Engineer: The target is a DUF7448 domain-containing protein, with this sequence: MSDLALSLLAESLIGKRVKSATTNSLTLDDGTVIELFESASDCCASAYGDWALADAVDLDAAITAVDLTSEEHEDYDSHYTTGELRIMHNQNPIALGDLYANSGNGGYYYSVLSVKVHLPTGGSIQTELISS

The starting minibinder is: QSALERMYIQLARRSRRNFRRRLSAYIRARRAGDGADVIARKLREALSALQSLQHFLDRFRRNFPGFDFAQL

Here is the predicted structure of the unmutated complex.
């Protein structure tokens, strides 16, 4: 969302290596877990995200950057946002988060998709990625 | 095929599986005679999954216009 929030997210990940993923969680080699989750919803709106990984041979590469792009969509009685969170080694993406948030029935409501970084030291960092 | 394209293939297949799963849940709820609120929620979830899939596939086409989508 904000440049500062994205920078703080990136700082928490730089230098670490991606180990594995589930649908909504990405695990790094030091035990850091990056969760995509619906942090807010109203009524019937929903948000969710999915991770994809590069092949295992390409994952032996330290994270150097995190990039976020998003796009708002308007259909007749539907309003929703899509996005892409890229975990980078230099110019090569090593993980992608596919992001989605809708505004529910008639486009009247809202949802928020956030990322939470669970640090191996016990703390966490949370920031909003996209909202409908 | 590039690493990015392979990751897009992973996402497309997962998104399609999610849509199919939600659609099946809706159909099962209708057949079981579940309550109207349950049926409406499952339909909404399936339609949301379809919307997400369709827009991801549009992005996929923009990034990889030569991709043969029959391979998904």
């Amino acid at each position: 969302m904000s440049d500062l929030a994205l920078s703080l997210l990136a700082e928490s990940l730089i230098g670490k290596r991606v180990k594995s993923a589930t649908t909504n969680s990405l695990t790094l080699d030091d035990g850091t877990v990056i969760e995509l989750f619906e942090s807010a919803s109203d009524c019937c709106a929903s948000a969710y995200g999915d991770w994809a990984l590069a092949d295992a041979v390409d994952l032996d590469a330290a994270i150097t950057a995190v990039d976020l792009t998003s796009e708002e969509h308007e259909d007749y009685d539907s309003h929703y946002t899509t996005g892409e969170l890229r975990i980078m080694h230099n110019q090569n993406p090593i993980a992608l988060g596919d992001l989605y948030a809708n505004s529910g029935n008639g486009g009247y409501y809202y949802s928020v998709l956030s990322v939470k970084v669970h640090l191996p030291t016990g703390g966490s960092i949370q920031t909003e990625l996209i909202s409908s | 095929q590039s690493a990015l394209e392979r990751m897009y293939i992973q996402l497309a297949r997962r998104s399609r599986r999610n849509f199919r799963r939600r659609l099946s849940a809706y159909i099962r709820a209708r057949r079981a005679g579940d309550g109207a609120d349950v049926i409406a929620r499952k339909l909404r979830e399936a339609l949301s999954a379809l919307q997400s899939l369709q827009h991801f596939l549009d992005r996929f086409r923009r990034n990889f216009p030569g991709f043969d989508f029959a391979q998904l």

Analyst: All structures and binding effects here are computed, and would need experiments to confirm them.

Engineer: Does Ala49→Val, in the binder's second helix, leave binding intact?

Analyst: No, it is predicted to impair binding. Alanine only grazes target Tyr48, while the larger valine packs against it. That added contact doesn't explain the loss. The starting design remains the running best.

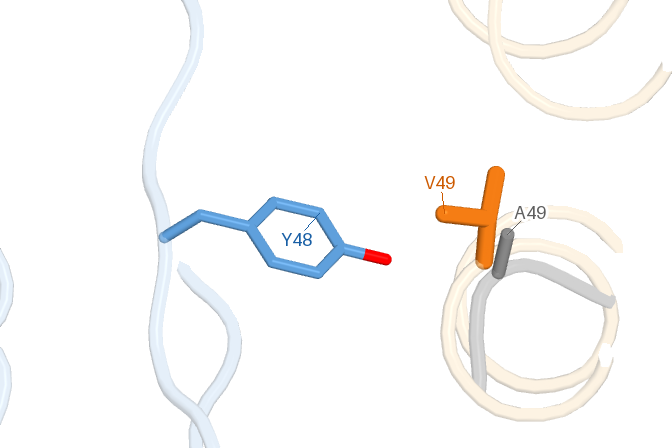
Ala49→Val beside target Tyr48, with the old side chain gray, the new one orange and target residues blue. Only one of the repeated predictions is pictured each time, with dashes for its possible hydrogen bonds; a bond that most other predictions lack is treated as absent in the text.

Engineer: What impact does Leu47→Lys, in the same helix, have on binding strength?

Analyst: Predicted strength increases, and Lys47 joins the running best. Neither side chain makes a steady target contact, so the cause is unclear, though a positive charge may suit this acidic target.

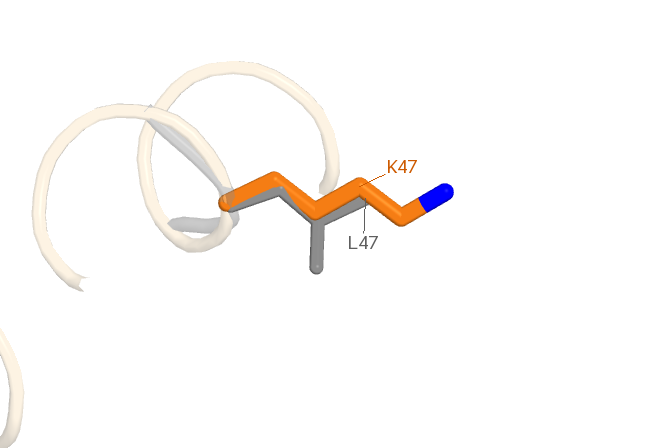
Leu47→Lys, with no target residue close enough to be drawn.

Engineer: Is the variant with Leu4→Ile in the first helix and Arg59→Phe in the second a stronger binder?

Analyst: No, it is predicted to be far weaker, with no reliable bound arrangement. Leu4 normally rests against target Arg86, Pro93 and Leu96, and Arg59 forms salt bridges with target Glu84 and Asp98. Phenylalanine cannot pair with those acids, a plausible cause, although this step doesn't separate the mutations.

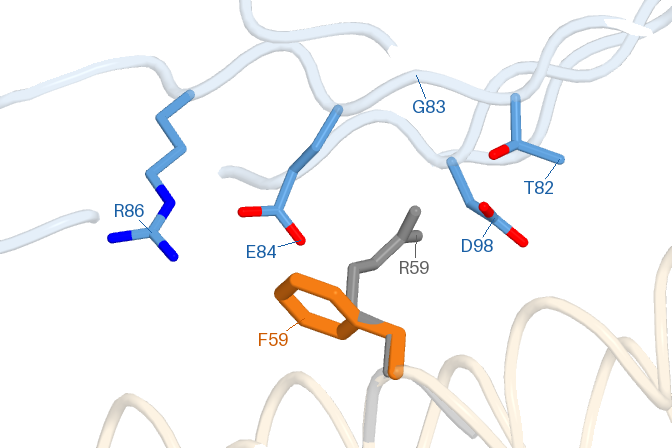
Arg59→Phe overlaid on the earlier pose, near target Thr82, Glu84, Arg86 and Asp98.

Engineer: Which way does binding move with Met7→Leu in the first helix, plus Ser48→Asp and Gln51→His in the second?

Analyst: Sharply downward, in the prediction. The shorter Leu7 keeps part of methionine's nonpolar patch but loses target Ala54, Ile94 and Ala95. His51 still lies against target Tyr80 and Tyr100, without glutamine's hydrogen bonds to target Ser78 and Tyr100. Asp48 adds a hydrogen bond to target Ser46. The losses may outweigh that gain, but no single mutation can be blamed.

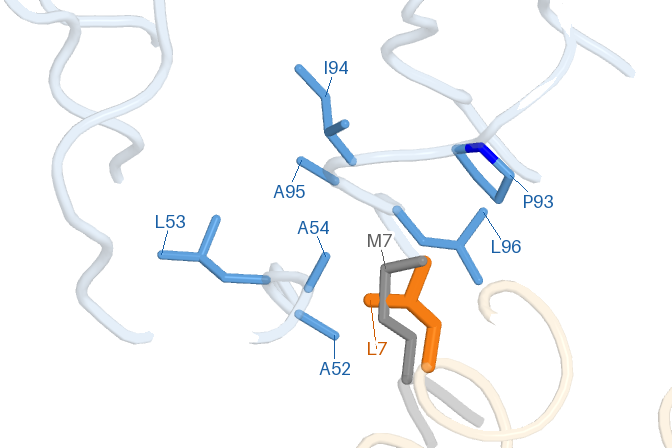
Met7→Leu among target Ala52 to Ala54 and Pro93 to Leu96.

Engineer: Does Ser48→Asp alone leave binding intact?

Analyst: Yes, predicted binding is essentially untouched. Aspartate keeps the hydrogen bond to target Asn102 and the packing against target Tyr100, while trading a backbone hydrogen bond with target Tyr48 for a bond to target Ser46. The exchange appears even, and the running best keeps serine.

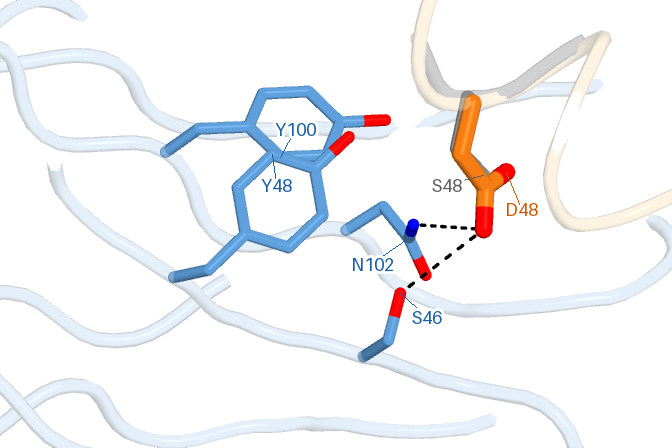
Ser48→Asp with target Ser46, Tyr48, Tyr100 and Asn102.

Engineer: Identify the impact of Leu11→Tyr in the first helix, with Arg59→Ser and Arg62→Lys in the second.

Analyst: Computed binding strength decreases greatly, and the binder cannot be placed with confidence. In the running best, Leu11 sits against target Asp50, Ala52, Leu96 and Asp98, Arg59 pairs with target Glu84 and Asp98, and Arg62 with target Glu71. Lysine preserves a charge, but serine removes one and tyrosine adds bulk. Any of them could contribute.

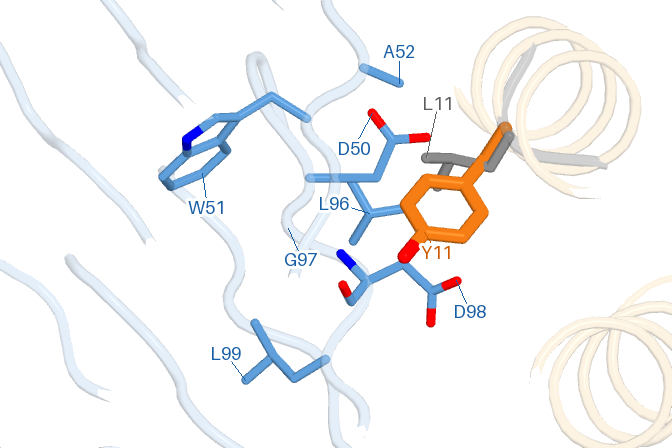
Leu11→Tyr overlaid on the earlier pose, near target Asp50, Ala52, Leu96 and Asp98.

Engineer: Do Leu4→Ala, Met7→Arg and Arg14→Gln, all in the first helix, make a stronger binder?

Analyst: No, the prediction is a far weaker one, with no dependable pose. Alanine shrinks a packing side chain, arginine brings charge to methionine's nonpolar patch, and glutamine cannot reproduce Arg14's salt bridge to target Asp50. Each is a plausible cost, but their shares are unknown.

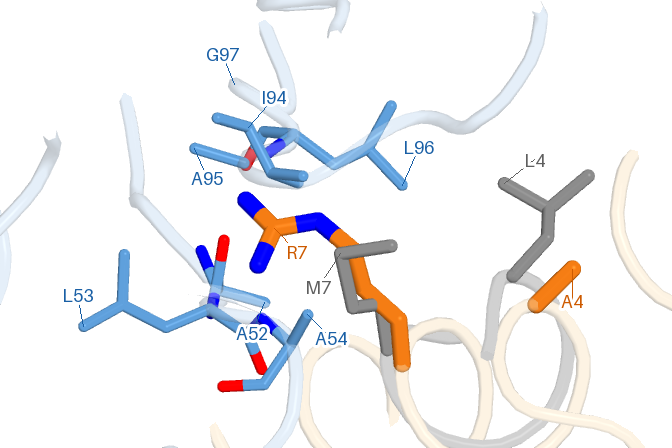
Met7→Arg and Leu4→Ala overlaid on the earlier pose, near target Ala52 to Ala54 and Ile94 to Gly97.

Engineer: For Ser52→Ile with Arg59→Tyr, both in the second helix, what is the direction of any change?

Analyst: Downward: modelled binding deteriorates greatly. Ile52 leans on target Tyr100 as serine does, but Tyr59 merely brushes target Glu84, and the salt bridges are gone. Binder His55 also loses its contact with target His73 and its hydrogen bond to target Tyr80. The missing arginine is again a suspect, though not isolated.

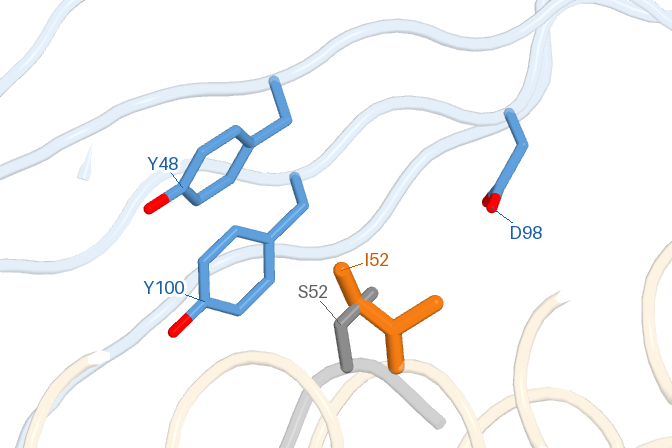
Ser52→Ile with target Tyr48, Asp98 and Tyr100.

Engineer: Does Arg6→Ser in the first helix, with Ser48→Asp and Phe56→Asn in the second, leave binding intact?

Analyst: Yes, and it is predicted to improve it, so all three enter the running best. Asn56 hydrogen-bonds to target Asp98, where phenylalanine only packs, and binder His55 gains bonds to target Thr82 and Asp98. Ser6 gives up salt bridges to target Asp55 and Asp58, while Asp48 again reaches target Ser46. Since Ser48→Asp alone is neutral, a polar partner for target Asp98 is an attractive explanation, unproven by this step.

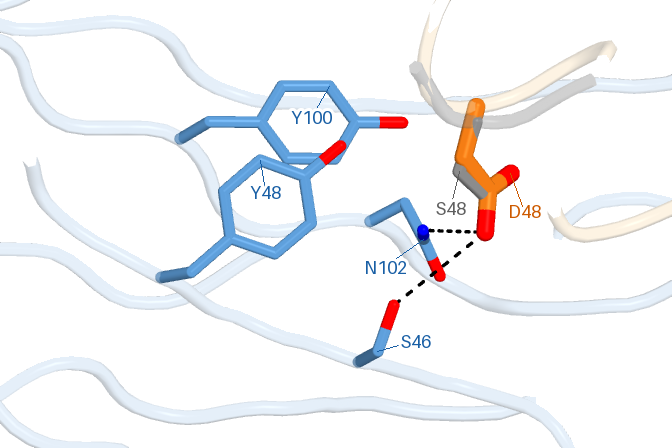
Ser48→Asp beside target Ser46, Tyr48, Tyr100 and Asn102.

Engineer: How does Leu4→Met, near the start of the first helix, affect binding strength?

Analyst: Predicted strength is unaffected. Both side chains pack against target Pro93 and Leu96, suggesting that either nonpolar residue serves. Leucine stays.

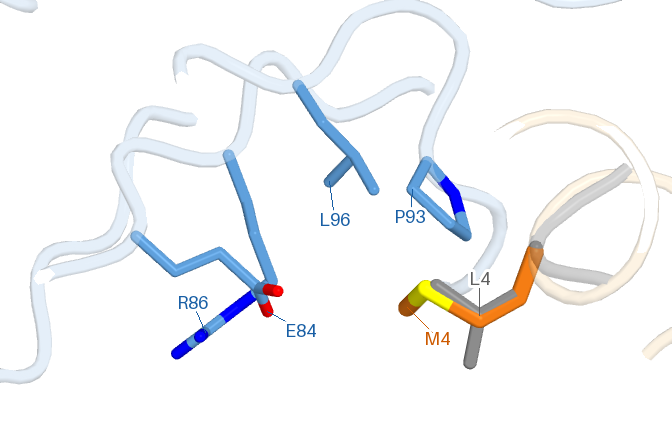
Leu4→Met with target Glu84, Arg86, Pro93 and Leu96.

Engineer: Is the Asn56→Pro variant a stronger binder?

Analyst: No, it is expected to be weaker. Proline touches target Asp98 but cannot donate a hydrogen bond, and binder His55 loses its bonds to target Thr82 and Asp98. New contacts from binder Leu11 and Ser52 apparently don't compensate. Proline may also strain the helix.

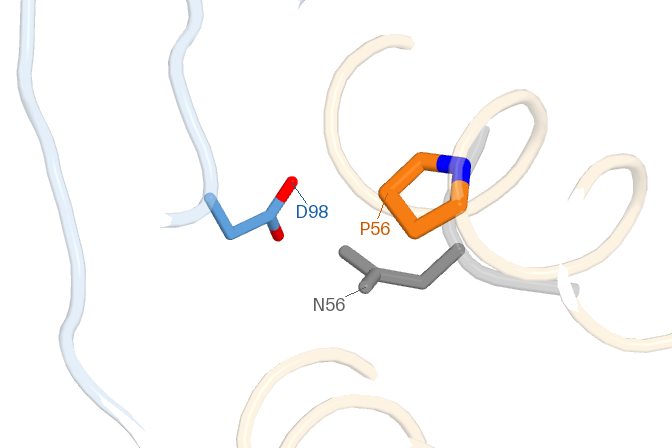
Asn56→Pro beside target Asp98.

Engineer: Which way does binding go with Met7→Val and Tyr8→Asn in the first helix, and Gln51→Trp in the second?

Analyst: Steeply downward in the prediction, which finds no trustworthy pose. Valine has less reach than methionine, and asparagine lacks the ring that Tyr8 lays against target Glu84 and Leu96. Tryptophan puts bulk where Gln51 bonds to target Ser78 and Tyr100. With both helices altered, the cause can't be narrowed down.

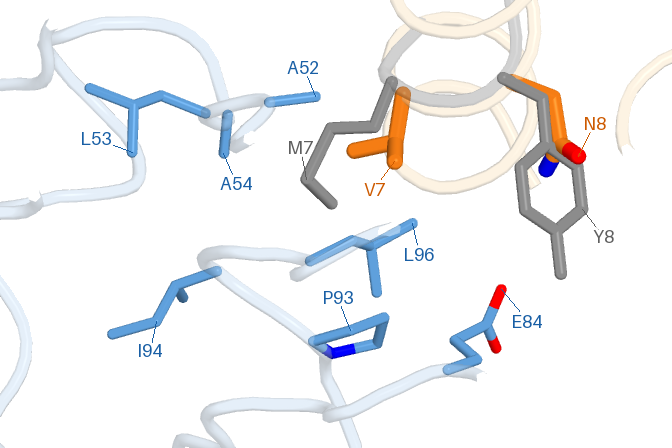
Met7→Val and Tyr8→Asn overlaid on the earlier pose, near target Ala52, Leu53, Glu84, Pro93 and Leu96.

Engineer: Does Asn56→Tyr leave binding intact?

Analyst: No, it severely impairs predicted binding. Tyrosine rests against target Asp98 without hydrogen-bonding to it. Binder His55 also loses its bond to that acid while gaining one to target His73, and binder Asp48 stops packing against target Tyr100. A large ring seems to disrupt the polar arrangement that asparagine supports.

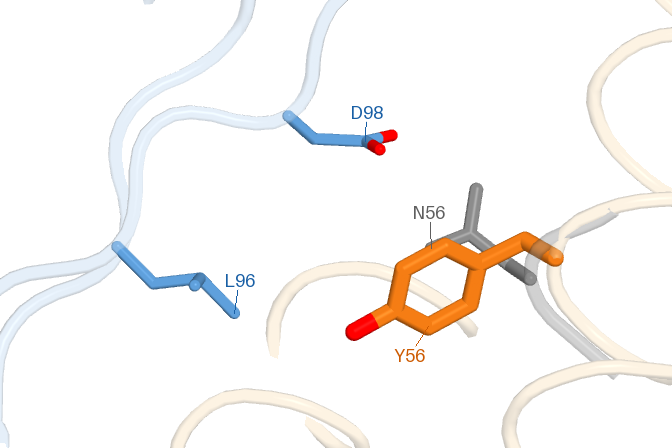
Asn56→Tyr beside target Asp98.

Engineer: Identify the impact of Gln51→His together with Ser52→Ile.

Analyst: Predicted binding strength increases, and both join the running best. His51 packs against target Tyr80 and Tyr100, keeping a hydrogen bond to the latter but losing the one to target Ser78. Ile52 settles against target Tyr100, which serine now only skims, and binder Lys47 gains a salt bridge to target Asp77.

Better coverage of the tyrosines may explain the gain, though neither mutation is isolated. Both also appear in earlier losing combinations, so the accompanying changes seem to matter.

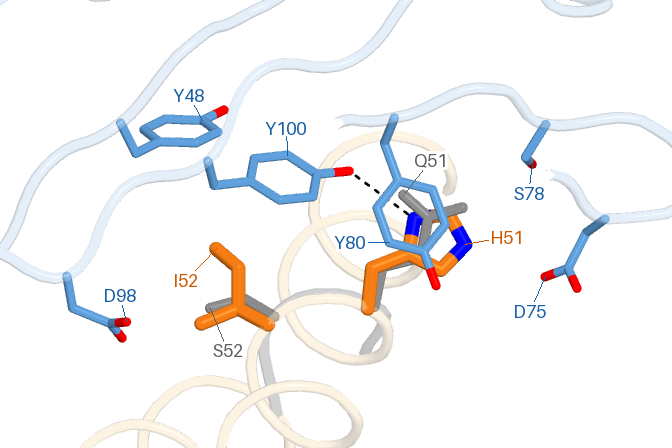
Gln51→His and Ser52→Ile with target Tyr48, Ser78, Tyr80 and Tyr100.

Engineer: Is the variant with Ser24→Ala in the first helix and Gln54→Val in the second stronger?

Analyst: No, it is predicted to bind about as well, and neither is kept. Binder position 24 has no lasting target contact either way, and valine loses only Gln54's glancing touch on target Tyr80. Both positions appear peripheral.

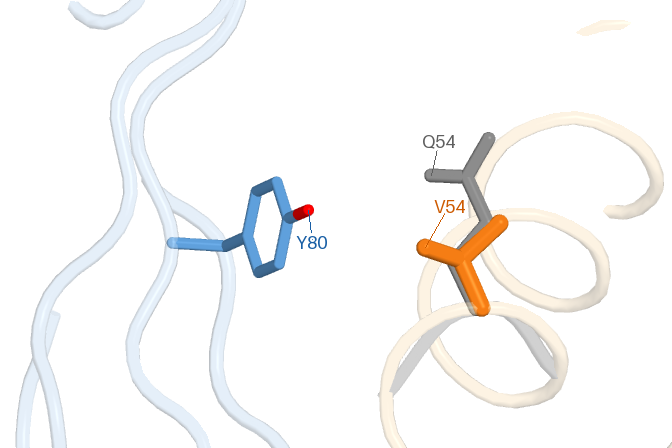
Gln54→Val near target Tyr80.

Engineer: Indicate the direction of any change for Met7→Phe, Leu11→Tyr and Asn56→Lys together.

Analyst: Downward: computed binding deteriorates greatly. The contacts don't readily explain it. Phe7 covers the same patch as methionine, Tyr11 hydrogen-bonds to the target backbone at Asp50, Ala52 and Leu96, and Lys56 forms a salt bridge with target Asp98. However, binder Leu4 and Tyr8 lose their packing against target Leu96, so the larger rings may displace their neighbours.

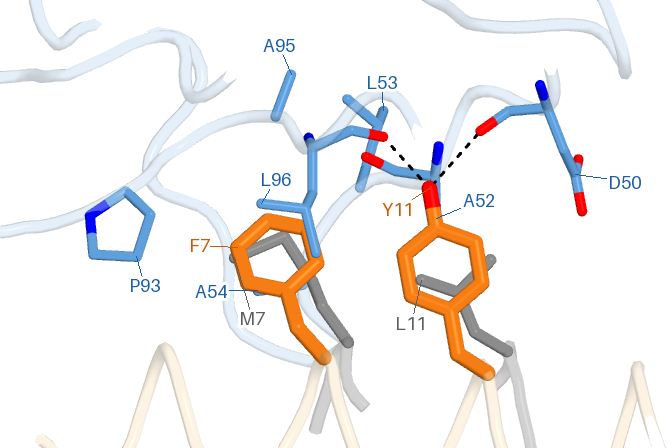
Met7→Phe and Leu11→Tyr with target Asp50, Ala52, Leu53, Pro93 and Leu96.

Engineer: Does Asn56→Phe, restoring the starting residue, leave binding intact?

Analyst: No, it impairs modelled binding. Phenylalanine hardly meets target Asp98, and the hydrogen bonds to that acid from binder positions 56 and 55 disappear. Proline and tyrosine lose the same bonds, which supports the inference that asparagine helps in its own right.

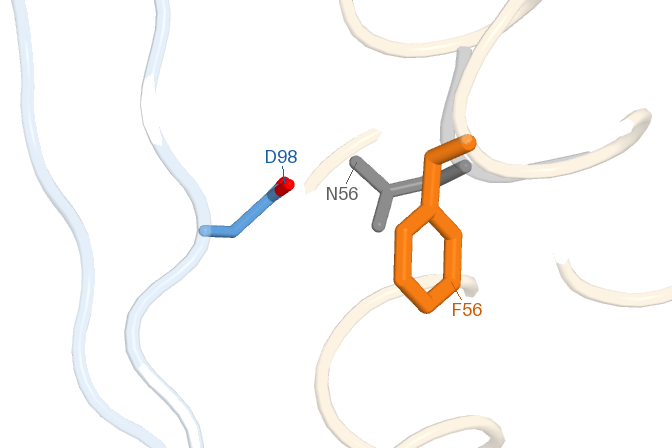
Asn56→Phe beside target Asp98.

Engineer: What is the impact of Met7→Leu with Gln54→Val?

Analyst: Predicted strength is about the same, so the running best stands. Leu7 again loses target Ala54, Ile94 and Ala95, but binder Ala3 gains packing against target Pro93, and binder Leu11 replaces Leu4 against target Leu96. Val54 makes no steady contact. Leucine looks tolerable here, so its earlier failure alongside Ser48→Asp and Gln51→His probably depends on the surrounding sequence.

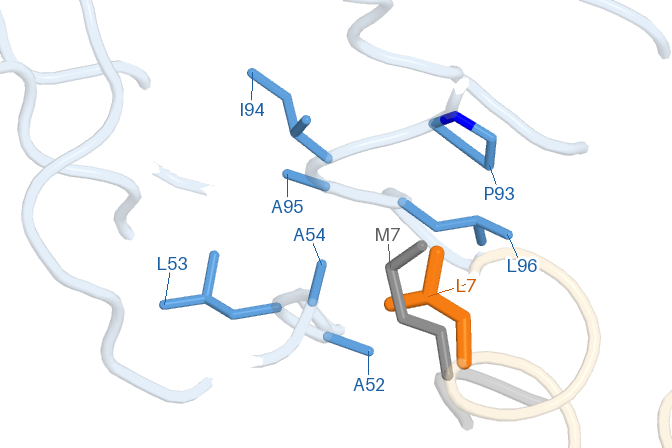
Met7→Leu with target Ala52 to Ala54 and Pro93 to Leu96.

Engineer: Which design is best overall?

Analyst: The one carrying Arg6→Ser, Leu47→Lys, Ser48→Asp, Gln51→His, Ser52→Ile and Phe56→Asn. It is predicted to bind far better than the start, with a confidently modelled interface.

Its sequence is: QSALESMYIQLARRSRRNFRRRLSAYIRARRAGDGADVIARKLREAKDALHILQHNLDRFRRNFPGFDFAQL

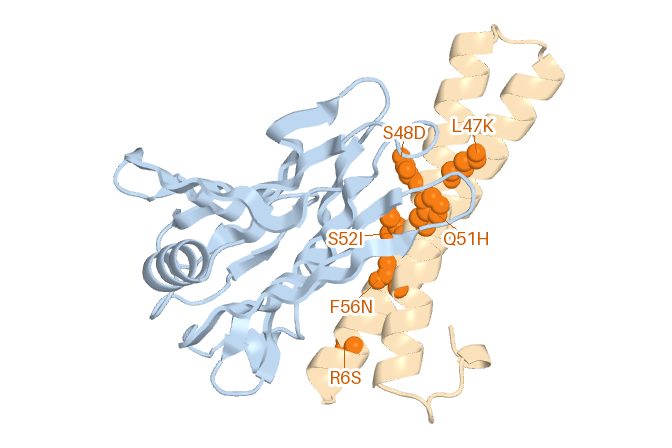
The whole final complex, with the target pale blue, the binder pale orange and side chains that differ from the start as orange spheres.

Engineer: What does this target want from a binder?

Analyst: On the first helix, the predictions favor medium-sized nonpolar side chains at positions 4, 7 and 11, covering the patch around target Ala52, Pro93 and Leu96. Methionine is tolerated at 4, and leucine can be at 7. Alongside them, binder Tyr8 hydrogen-bonds to target Glu84 and Arg86, and binder Arg14 pairs with target Asp50, though neither is changed alone.

On the second helix, they favor positive charges facing acids: binder Lys47 at target Asp77, Arg59 at target Glu84 and Asp98, and Arg62 at target Glu71. Binder His51 and Ile52 together suit the surface formed by target Tyr80 and Tyr100, while position 48 accepts serine or aspartate to bond with target Asn102. The clearest preference is for the small, polar Asn56, which joins binder His55 in hydrogen-bonding to target Asp98.

The predictions argue against aromatic residues or proline at binder position 56, and against valine at 49. Replacing Arg59, putting arginine at 7 or putting tyrosine at 11 also looks risky, although that evidence comes only from combined mutations. Added contacts alone don't ensure better predicted binding, particularly when existing hydrogen bonds or packing are lost nearby.